A nanobody against a Rieske 2Fe-2S domain-containing protein

An aspartate closes the target chain, placing negative charge just beyond a largely hydrophobic strand. The target was a Rieske 2Fe-2S domain-containing protein from Alphaproteobacteria, possibly a single domain of it. All structures and binding effects here were computed, not measured.

Target sequence: MLPIPSIAVGRSAVVDVDGTQILLCRTAAGLHATRGTCPHQNKSLEGARVRGVLVMCPWHGAMFDLDTGTSRSPQLTDRPLRIYRCVEQDGEVMIDLD

Starting nanobody: QVQLVESGGGLVQAGGSLRLSCAASGRTSSIKAMGWFRQAPGKERESVAAIYFRNDRTHYADSVKGRFTISRDNSKNTVYLQMNSLKPEDTAVYYCAARVFYLAWSSERYAYWGQGTQVTVSS

Folding the sequences together gives this model.
Amino acid sequence: MLPIPSIAVGRSAVVDVDGTQILLCRTAAGLHATRGTCPHQNKSLEGARVRGVLVMCPWHGAMFDLDTGTSRSPQLTDRPLRIYRCVEQDGEVMIDLD
Amino acid sequence: QVQLVESGGGLVQAGGSLRLSCAASGRTSSIKAMGWFRQAPGKERESVAAIYFRNDRTHYADSVKGRFTISRDNSKNTVYLQMNSLKPEDTAVYYCAARVFYLAWSSERYAYWGQGTQVTVSS
Repeated sequence: MLPIPSIAVGRSAVVDVDGTQILLCRTAAGLHATRGTCPHQNKSLEGARVRGVLVMCPWHGAMFDLDTGTSRSPQLTDRPLRIYRCVEQDGEVMIDLD
Repeated sequence: QVQLVESGGGLVQAGGSLRLSCAASGRTSSIKAMGWFRQAPGKERESVAAIYFRNDRTHYADSVKGRFTISRDNSKNTVYLQMNSLKPEDTAVYYCAARVFYLAWSSERYAYWGQGTQVTVSS
């Protein structure tokens, strides 16, 4: 099976990391890794839009800061989006899930 | 830094069973996944099964699904491959491998490898 192509700035992709769903988001500053489900109602973040440093859940539009995980949509949830450190090297993405 | 030792290979008749073991030593707390690979003469090494330590989820090659089971014993840092309903085409050197990092959407890259154990399935 061929690997998924790289992610352009402003786009995201849900990937499987050892059976865990992870959202990868690309901003002008680099690649960000988050949990793959929205804290609001645990719906998949597949299709999430990335604008600036924000990612928006496609279900109800909850927005989160990709540097801190902080919700920018307190009317929907005050729970943060878990952010993971990641490193992109040689066409691979190494993620620190711990 | 991590050492892997396979055991349990041998000669078995078609339809029989074998259980492979892989004992890990050294910096075992850093291991994120272990897997089994195999290589038949003249063929490329192929993935057989993997177990992910974070959630104990497993993955199997299509050719072995339903016949092989990967499992582990955390107290002994040991991973097992139970191979049932063996076929002559399962004949190969089986390698245990370990990975100490989490990877997204790239091919599985394992950092540590055992020396291999021969499995021969006679018709």

Residues are numbered sequentially along each chain, not by an antibody scheme. Each trial altered the nanobody and was compared with the best design so far, called the reference. The first reference was the starting design, which had no reliable pose on the target.

Trial 1. Y102K+S106G was predicted to impair binding. These CDR3 swaps replaced an aromatic ring with a positive charge and removed a small polar side chain. Neither design docked convincingly, so contacts could not explain the decline.

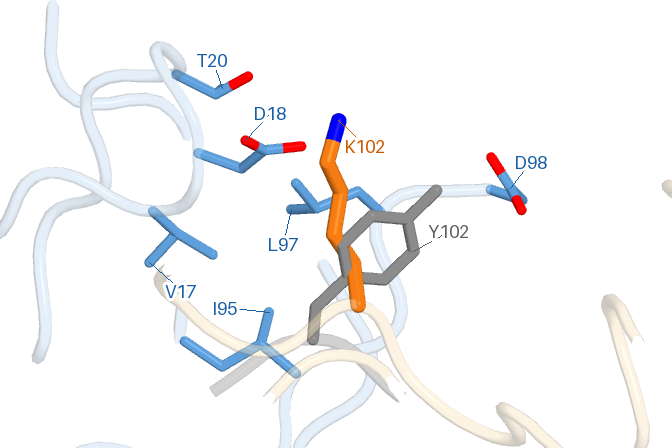
Y102K with target Val17, Asp18, Ile95, Leu97 and Asp98, showing the old side chain in gray, the new in orange and target residues in blue. Dashes in these pictures mark polar contacts in a single prediction; a bond that most other predictions lack is treated as absent in the text.

Trial 2. R54N was predicted to weaken binding. A long, positive CDR2 side chain became short and neutral. With no dependable pose before or after, the cause remained unclear, and the starting design stayed the reference.

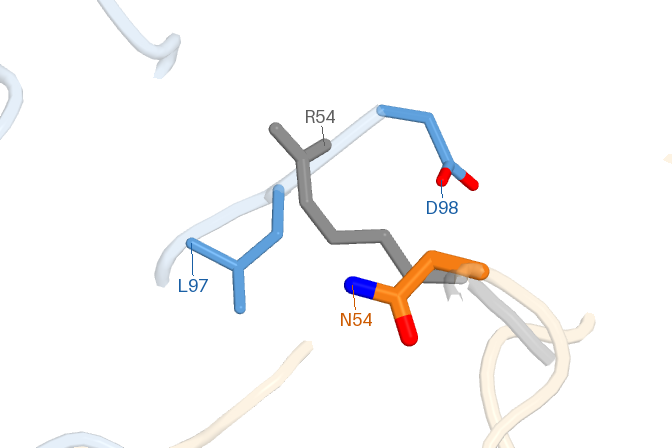
R54N with target Leu97 and Asp98, the old binder laid onto the new pose.

Trial 3. S106G was predicted to boost binding greatly, and was kept. A credible pose emerged, although Gly106 only grazed target Gly91 and Glu92. Glycine's backbone freedom may have let CDR3 lie along the target's last strand. Because trial 1 also carried this swap, Y102K appeared to have been the liability there.

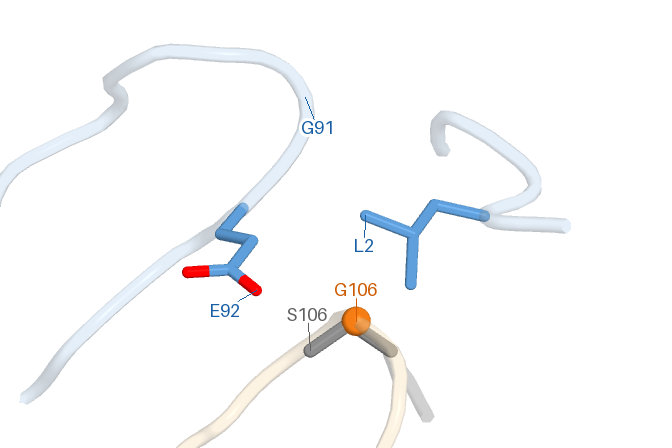
S106G with target Leu2, Gly91 and Glu92.

Trial 4. With A104W+W105L, predicted affinity decreased sharply. Both original residues had formed backbone hydrogen bonds with target Val93, pairing like a strand in a sheet. Ala104 had also lain against target Val93 and Ile95, and Trp105 against a patch including target Pro3, Ile4 and Val15. The variant lost its defined pose, perhaps because tryptophan overfilled the alanine's space, though the swaps were not separated.

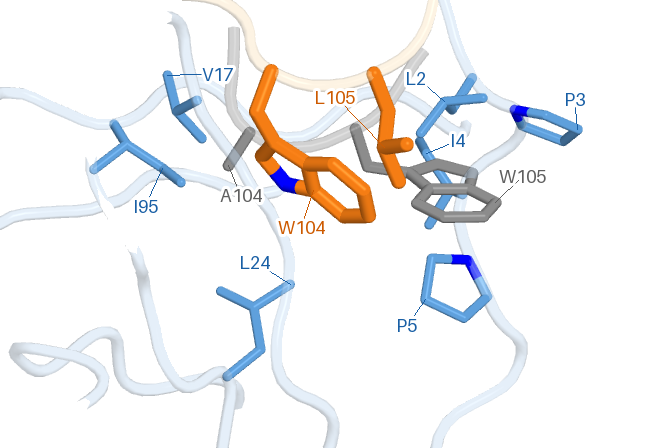
A104W+W105L with target Pro3, Ile4, Val17, Leu24 and Ile95.

Trial 5. R57L+S107T was predicted to improve binding and gave a new reference. Leu57 in CDR2 still rested on target Gly19, without arginine's hydrogen bond to that backbone. Thr107, like the serine, merely brushed target Met1 and Glu92. Elsewhere, binder Tyr102 gained contact with target Asp18, while binder Trp105 lost a hydrogen bond to the backbone of target Pro3. These mixed changes credited neither swap individually.

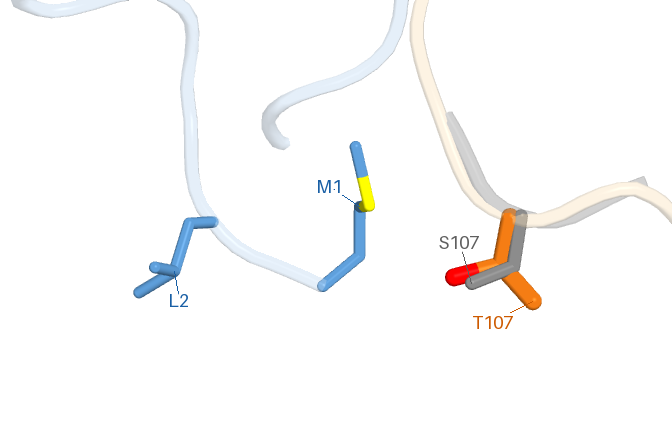
S107T with target Met1 and Leu2.

Trial 6. L103R+R109N was predicted to be very harmful. Leu103 had leaned on target Glu92, and Arg109 had formed a salt bridge with it. No reliable pose survived. Moving the positive charge to position 103 evidently did not preserve the arrangement, but either swap could have been responsible.

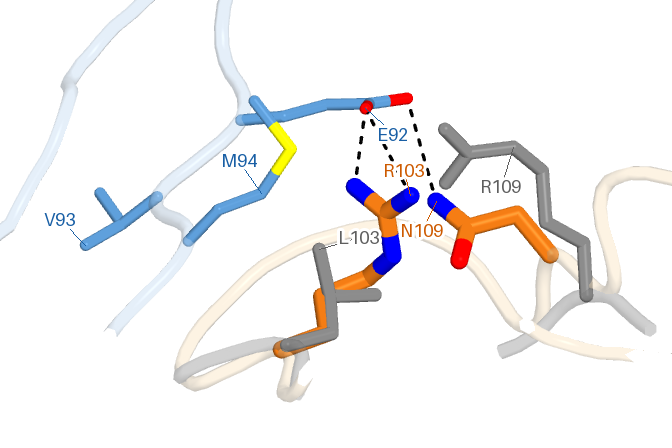
L103R+R109N with target Glu92, Val93 and Met94.

Trial 7. Y102F+L103D was predicted to diminish binding severely. Tyr102 had contacted target Val17, Asp18, Ile95, Leu97 and Asp98, hydrogen bonding to Asp98 and pairing backbones with Ile95. Phenylalanine lacked its hydroxyl, while aspartate put negative charge where Leu103 had met target Glu92. Either change might explain why the pose became uncertain.

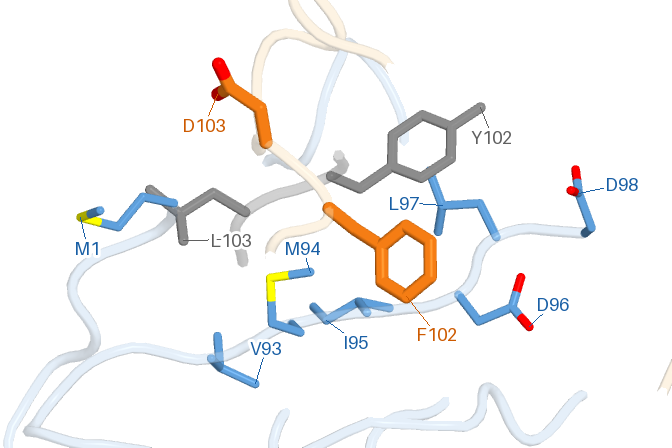
Y102F+L103D with target Val93, Met94, Ile95, Leu97 and Asp98.

Trial 8. For Y52F+A104K, predicted affinity decreased steeply. Tyr52 had touched target Asp18, and Ala104 had nestled among target Leu24, Val93 and Ile95. The variant could not be placed reliably. A long, charged lysine seemed ill suited to that hydrophobic space, although the lost Tyr52 hydroxyl may also have mattered.

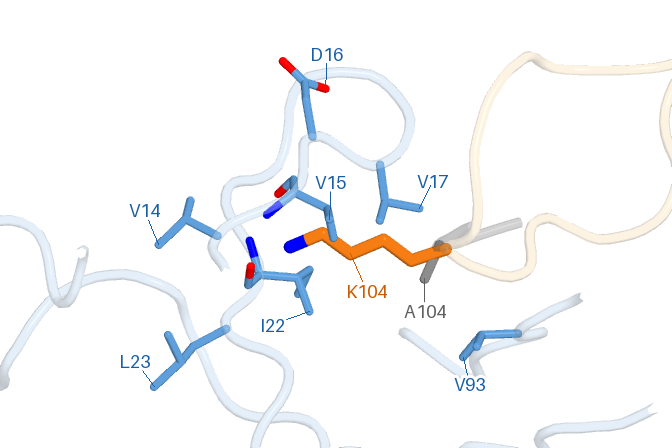
A104K with target Val15, Val17, Ile22 and Val93, the variant laid onto the earlier design's pose.

Trial 9. N55H+R109W was predicted to impair binding heavily. Asn55 had hydrogen bonded to the backbone of target Asp18, and Arg109 had paired with the charge of target Glu92. With rings at both positions, no clear pose remained. Tryptophan could not form that salt bridge, a plausible but unisolated cause.

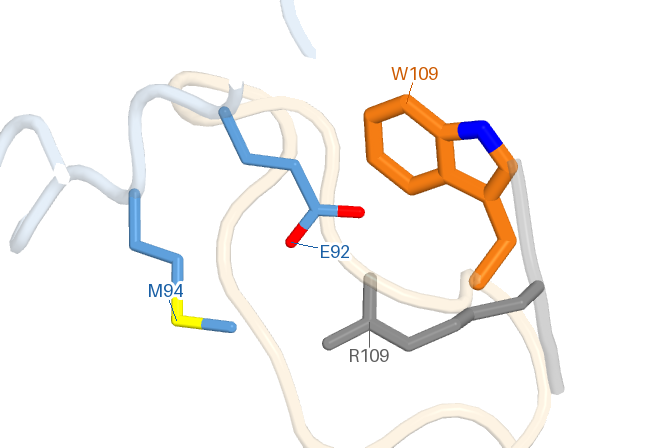
R109W with target Glu92 and Met94, the variant laid onto the earlier design's pose.

Trial 10. W105A was predicted to weaken binding. Trp105 had covered target Ile4 and Val93 and paired with the Val93 backbone, whereas Ala105 paired with target Asp16 instead. Binder Leu103 shifted from target Glu92 to Met94, binder Ala104 left target Val93, and binder Arg54 lost its hydrogen bond to target Leu97. In this background, the large ring apparently helped keep CDR3 in place.

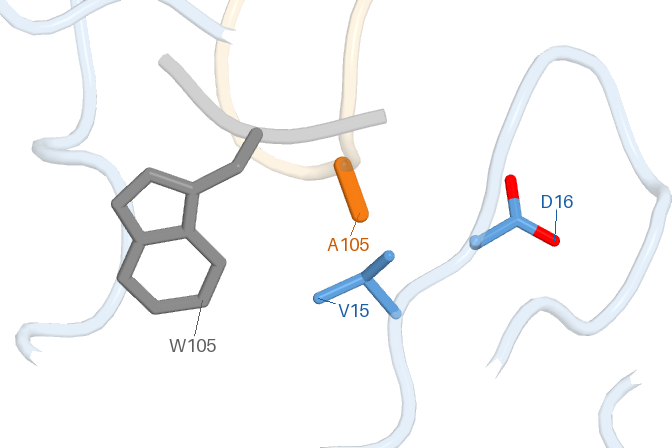
W105A with target Val15 and Asp16, the old binder laid onto the new pose.

Trial 11. L57Y+T107Y was predicted to diminish binding. Tyr57 kept the contact with target Gly19, and Tyr107 settled against target Met1, which threonine had only skimmed. Binder Trp105 regained its bond to target Pro3, while binder Tyr102 lost touch with target Asp18. This reversed the side effects of trial 5, though the contacts established no cause.

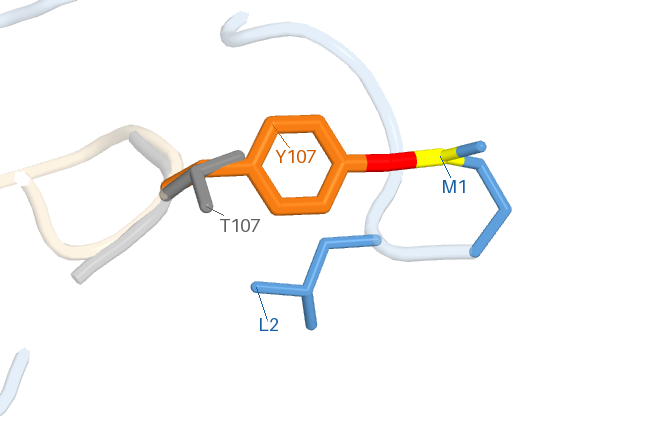
T107Y with target Met1 and Leu2.

Trial 12. R54S was predicted to be highly harmful. Arg54 had formed a salt bridge with target Asp98, lain against target Leu97 and hydrogen bonded to its backbone. With serine, the pose was no longer trustworthy. This single swap suggested that the end of the target called for arginine's reach and charge.

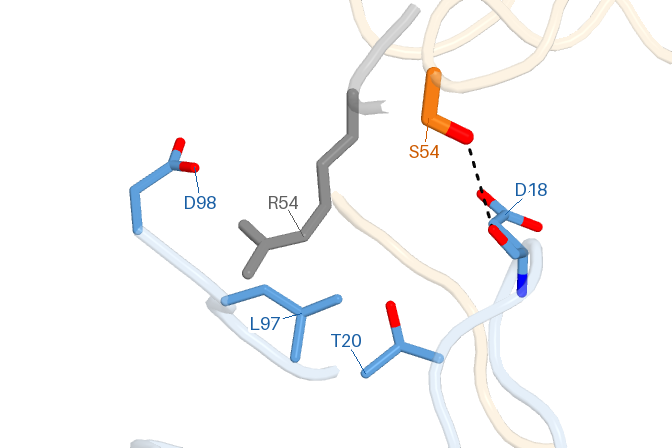
R54S with target Asp18, Thr20, Leu97 and Asp98.

Trial 13. With V100D+W105A+E108G, predicted affinity increased greatly, and this design became the reference. Ala105 gave up tryptophan's contact with target Ile4 but, unlike in trial 10, stayed paired with target Val93. Position 100 made no persistent contact before or after, and Gly108 only brushed target Met1, where glutamate had made no lasting contact. The accompanying swaps may have favored a loop shape that no longer needed tryptophan, but the contacts did not explain the gain.

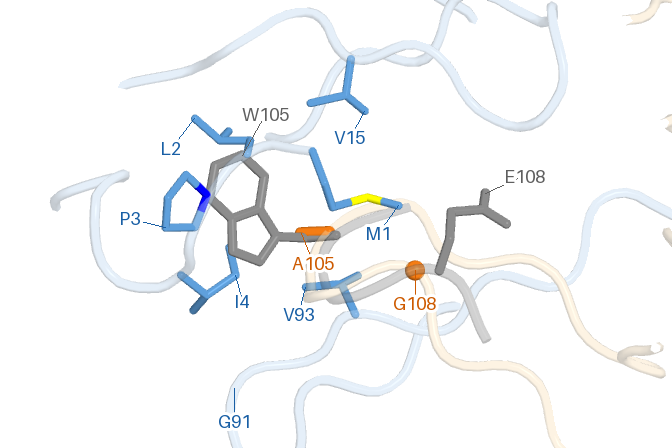
W105A+E108G with target Met1, Ile4, Val15 and Val93.

Trial 14. R54G+L57G+Y102W was predicted to weaken binding drastically, leaving no convincing pose. The glycines removed Arg54's links to target Thr20, Leu97 and Asp98, and Leu57's contact with target Gly19. Tryptophan added bulk where Tyr102 had fitted among target Val17, Ile95, Leu97 and Asp98. Trial 12 made the arginine a suspect, but all three could have contributed.

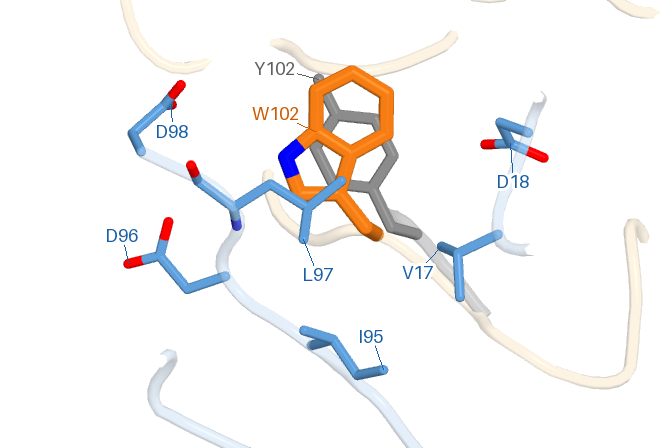
Y102W with target Val17, Ile95, Leu97 and Asp98.

Trial 15. F101L was predicted to impair binding markedly. Leucine still touched target Met94, as phenylalanine had, but binder Tyr102 lost its packing against target Ile95 and binder Leu103 against target Glu92. The aromatic ring therefore seemed to brace its neighbors as well as covering the methionine.

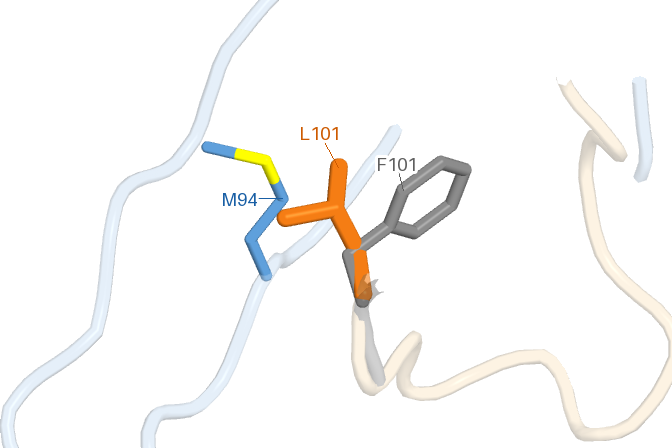
F101L with target Met94.

Trial 16. Under Y102Q+R109K, predicted affinity decreased substantially. Glutamine removed the ring that had lain on target Val17, Ile95 and Leu97. Lysine kept the charge, but not the broad guanidinium group, of the arginine that had engaged target Glu92. Docking became unreliable, and the blame could not be divided.

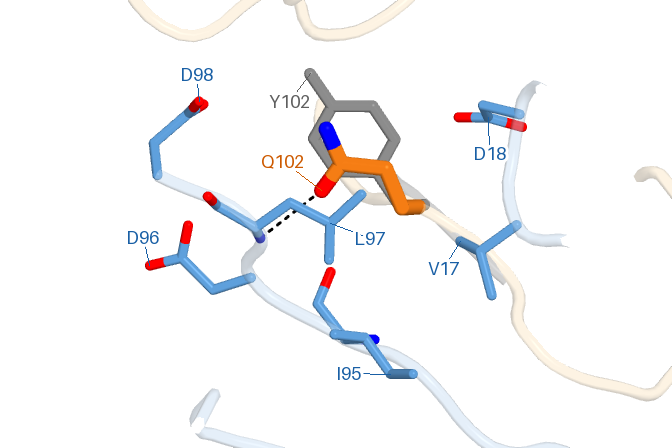
Y102Q with target Val17, Ile95, Leu97 and Asp98.

Trial 17. R54Y was predicted to diminish binding strongly. Tyrosine still lay on target Leu97 but lacked arginine's salt bridge to target Asp98 and hydrogen bond to target Thr20. CDR3 loosened too: Tyr102 left target Val17, Ala104 left target Ile95, and Ala105 lost its backbone bond with target Val93. Bulk alone apparently could not replace those polar links.

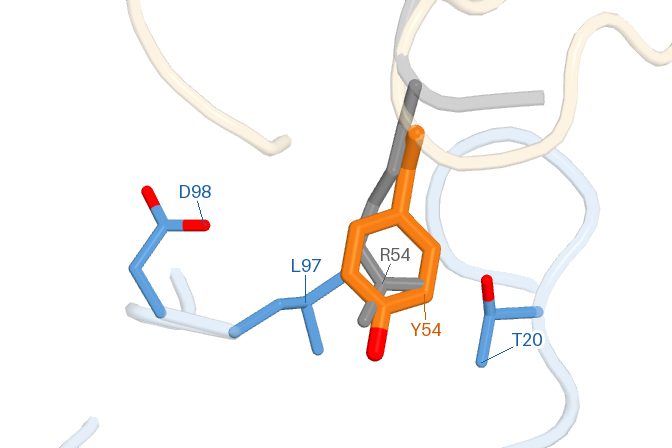
R54Y with target Thr20, Leu97 and Asp98.

The best design overall came from trial 13 and carried R57L+V100D+W105A+S106G+S107T+E108G. It had a confidently modelled interface and was predicted to bind far better than the start.

Final nanobody: QVQLVESGGGLVQAGGSLRLSCAASGRTSSIKAMGWFRQAPGKERESVAAIYFRNDLTHYADSVKGRFTISRDNSKNTVYLQMNSLKPEDTAVYYCAARDFYLAAGTGRYAYWGQGTQVTVSS

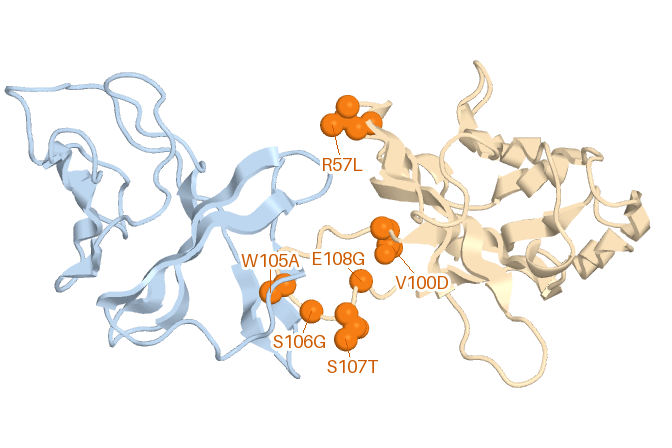
The final complex, with the target in pale blue, the binder in pale orange and side chains that differ from the start as orange spheres.

The predictions favored a CDR3 running along the target's last strand, with binder Tyr102 backbone-paired to target Ile95, and binder Ala104 and Ala105 to target Val93. They favored phenylalanine at binder position 101 over target Met94, tyrosine at 102 among target Val17, Ile95 and Leu97, leucine at 103, and a small residue at 104 near target Leu24. Support for the last three came from combined swaps. Glycine at 106 was the one individually demonstrated gain, while alanine at 105 was favored only alongside V100D+E108G.

Around this core, the models favored positive partners for the target's acids: binder Arg54 and Lys32 for Asp98, binder Arg109 for Glu92, and binder Arg99 for Asp18, although Lys32 and Arg99 were never varied. Binder Tyr52, Asn55 and Leu57 covered the target's Asp18 and Gly19. The predictions argued most directly against replacing binder Arg54 or Phe101, and more tentatively against bulk at 104, charge at 103, or any substitute tried for Tyr102 or Arg109.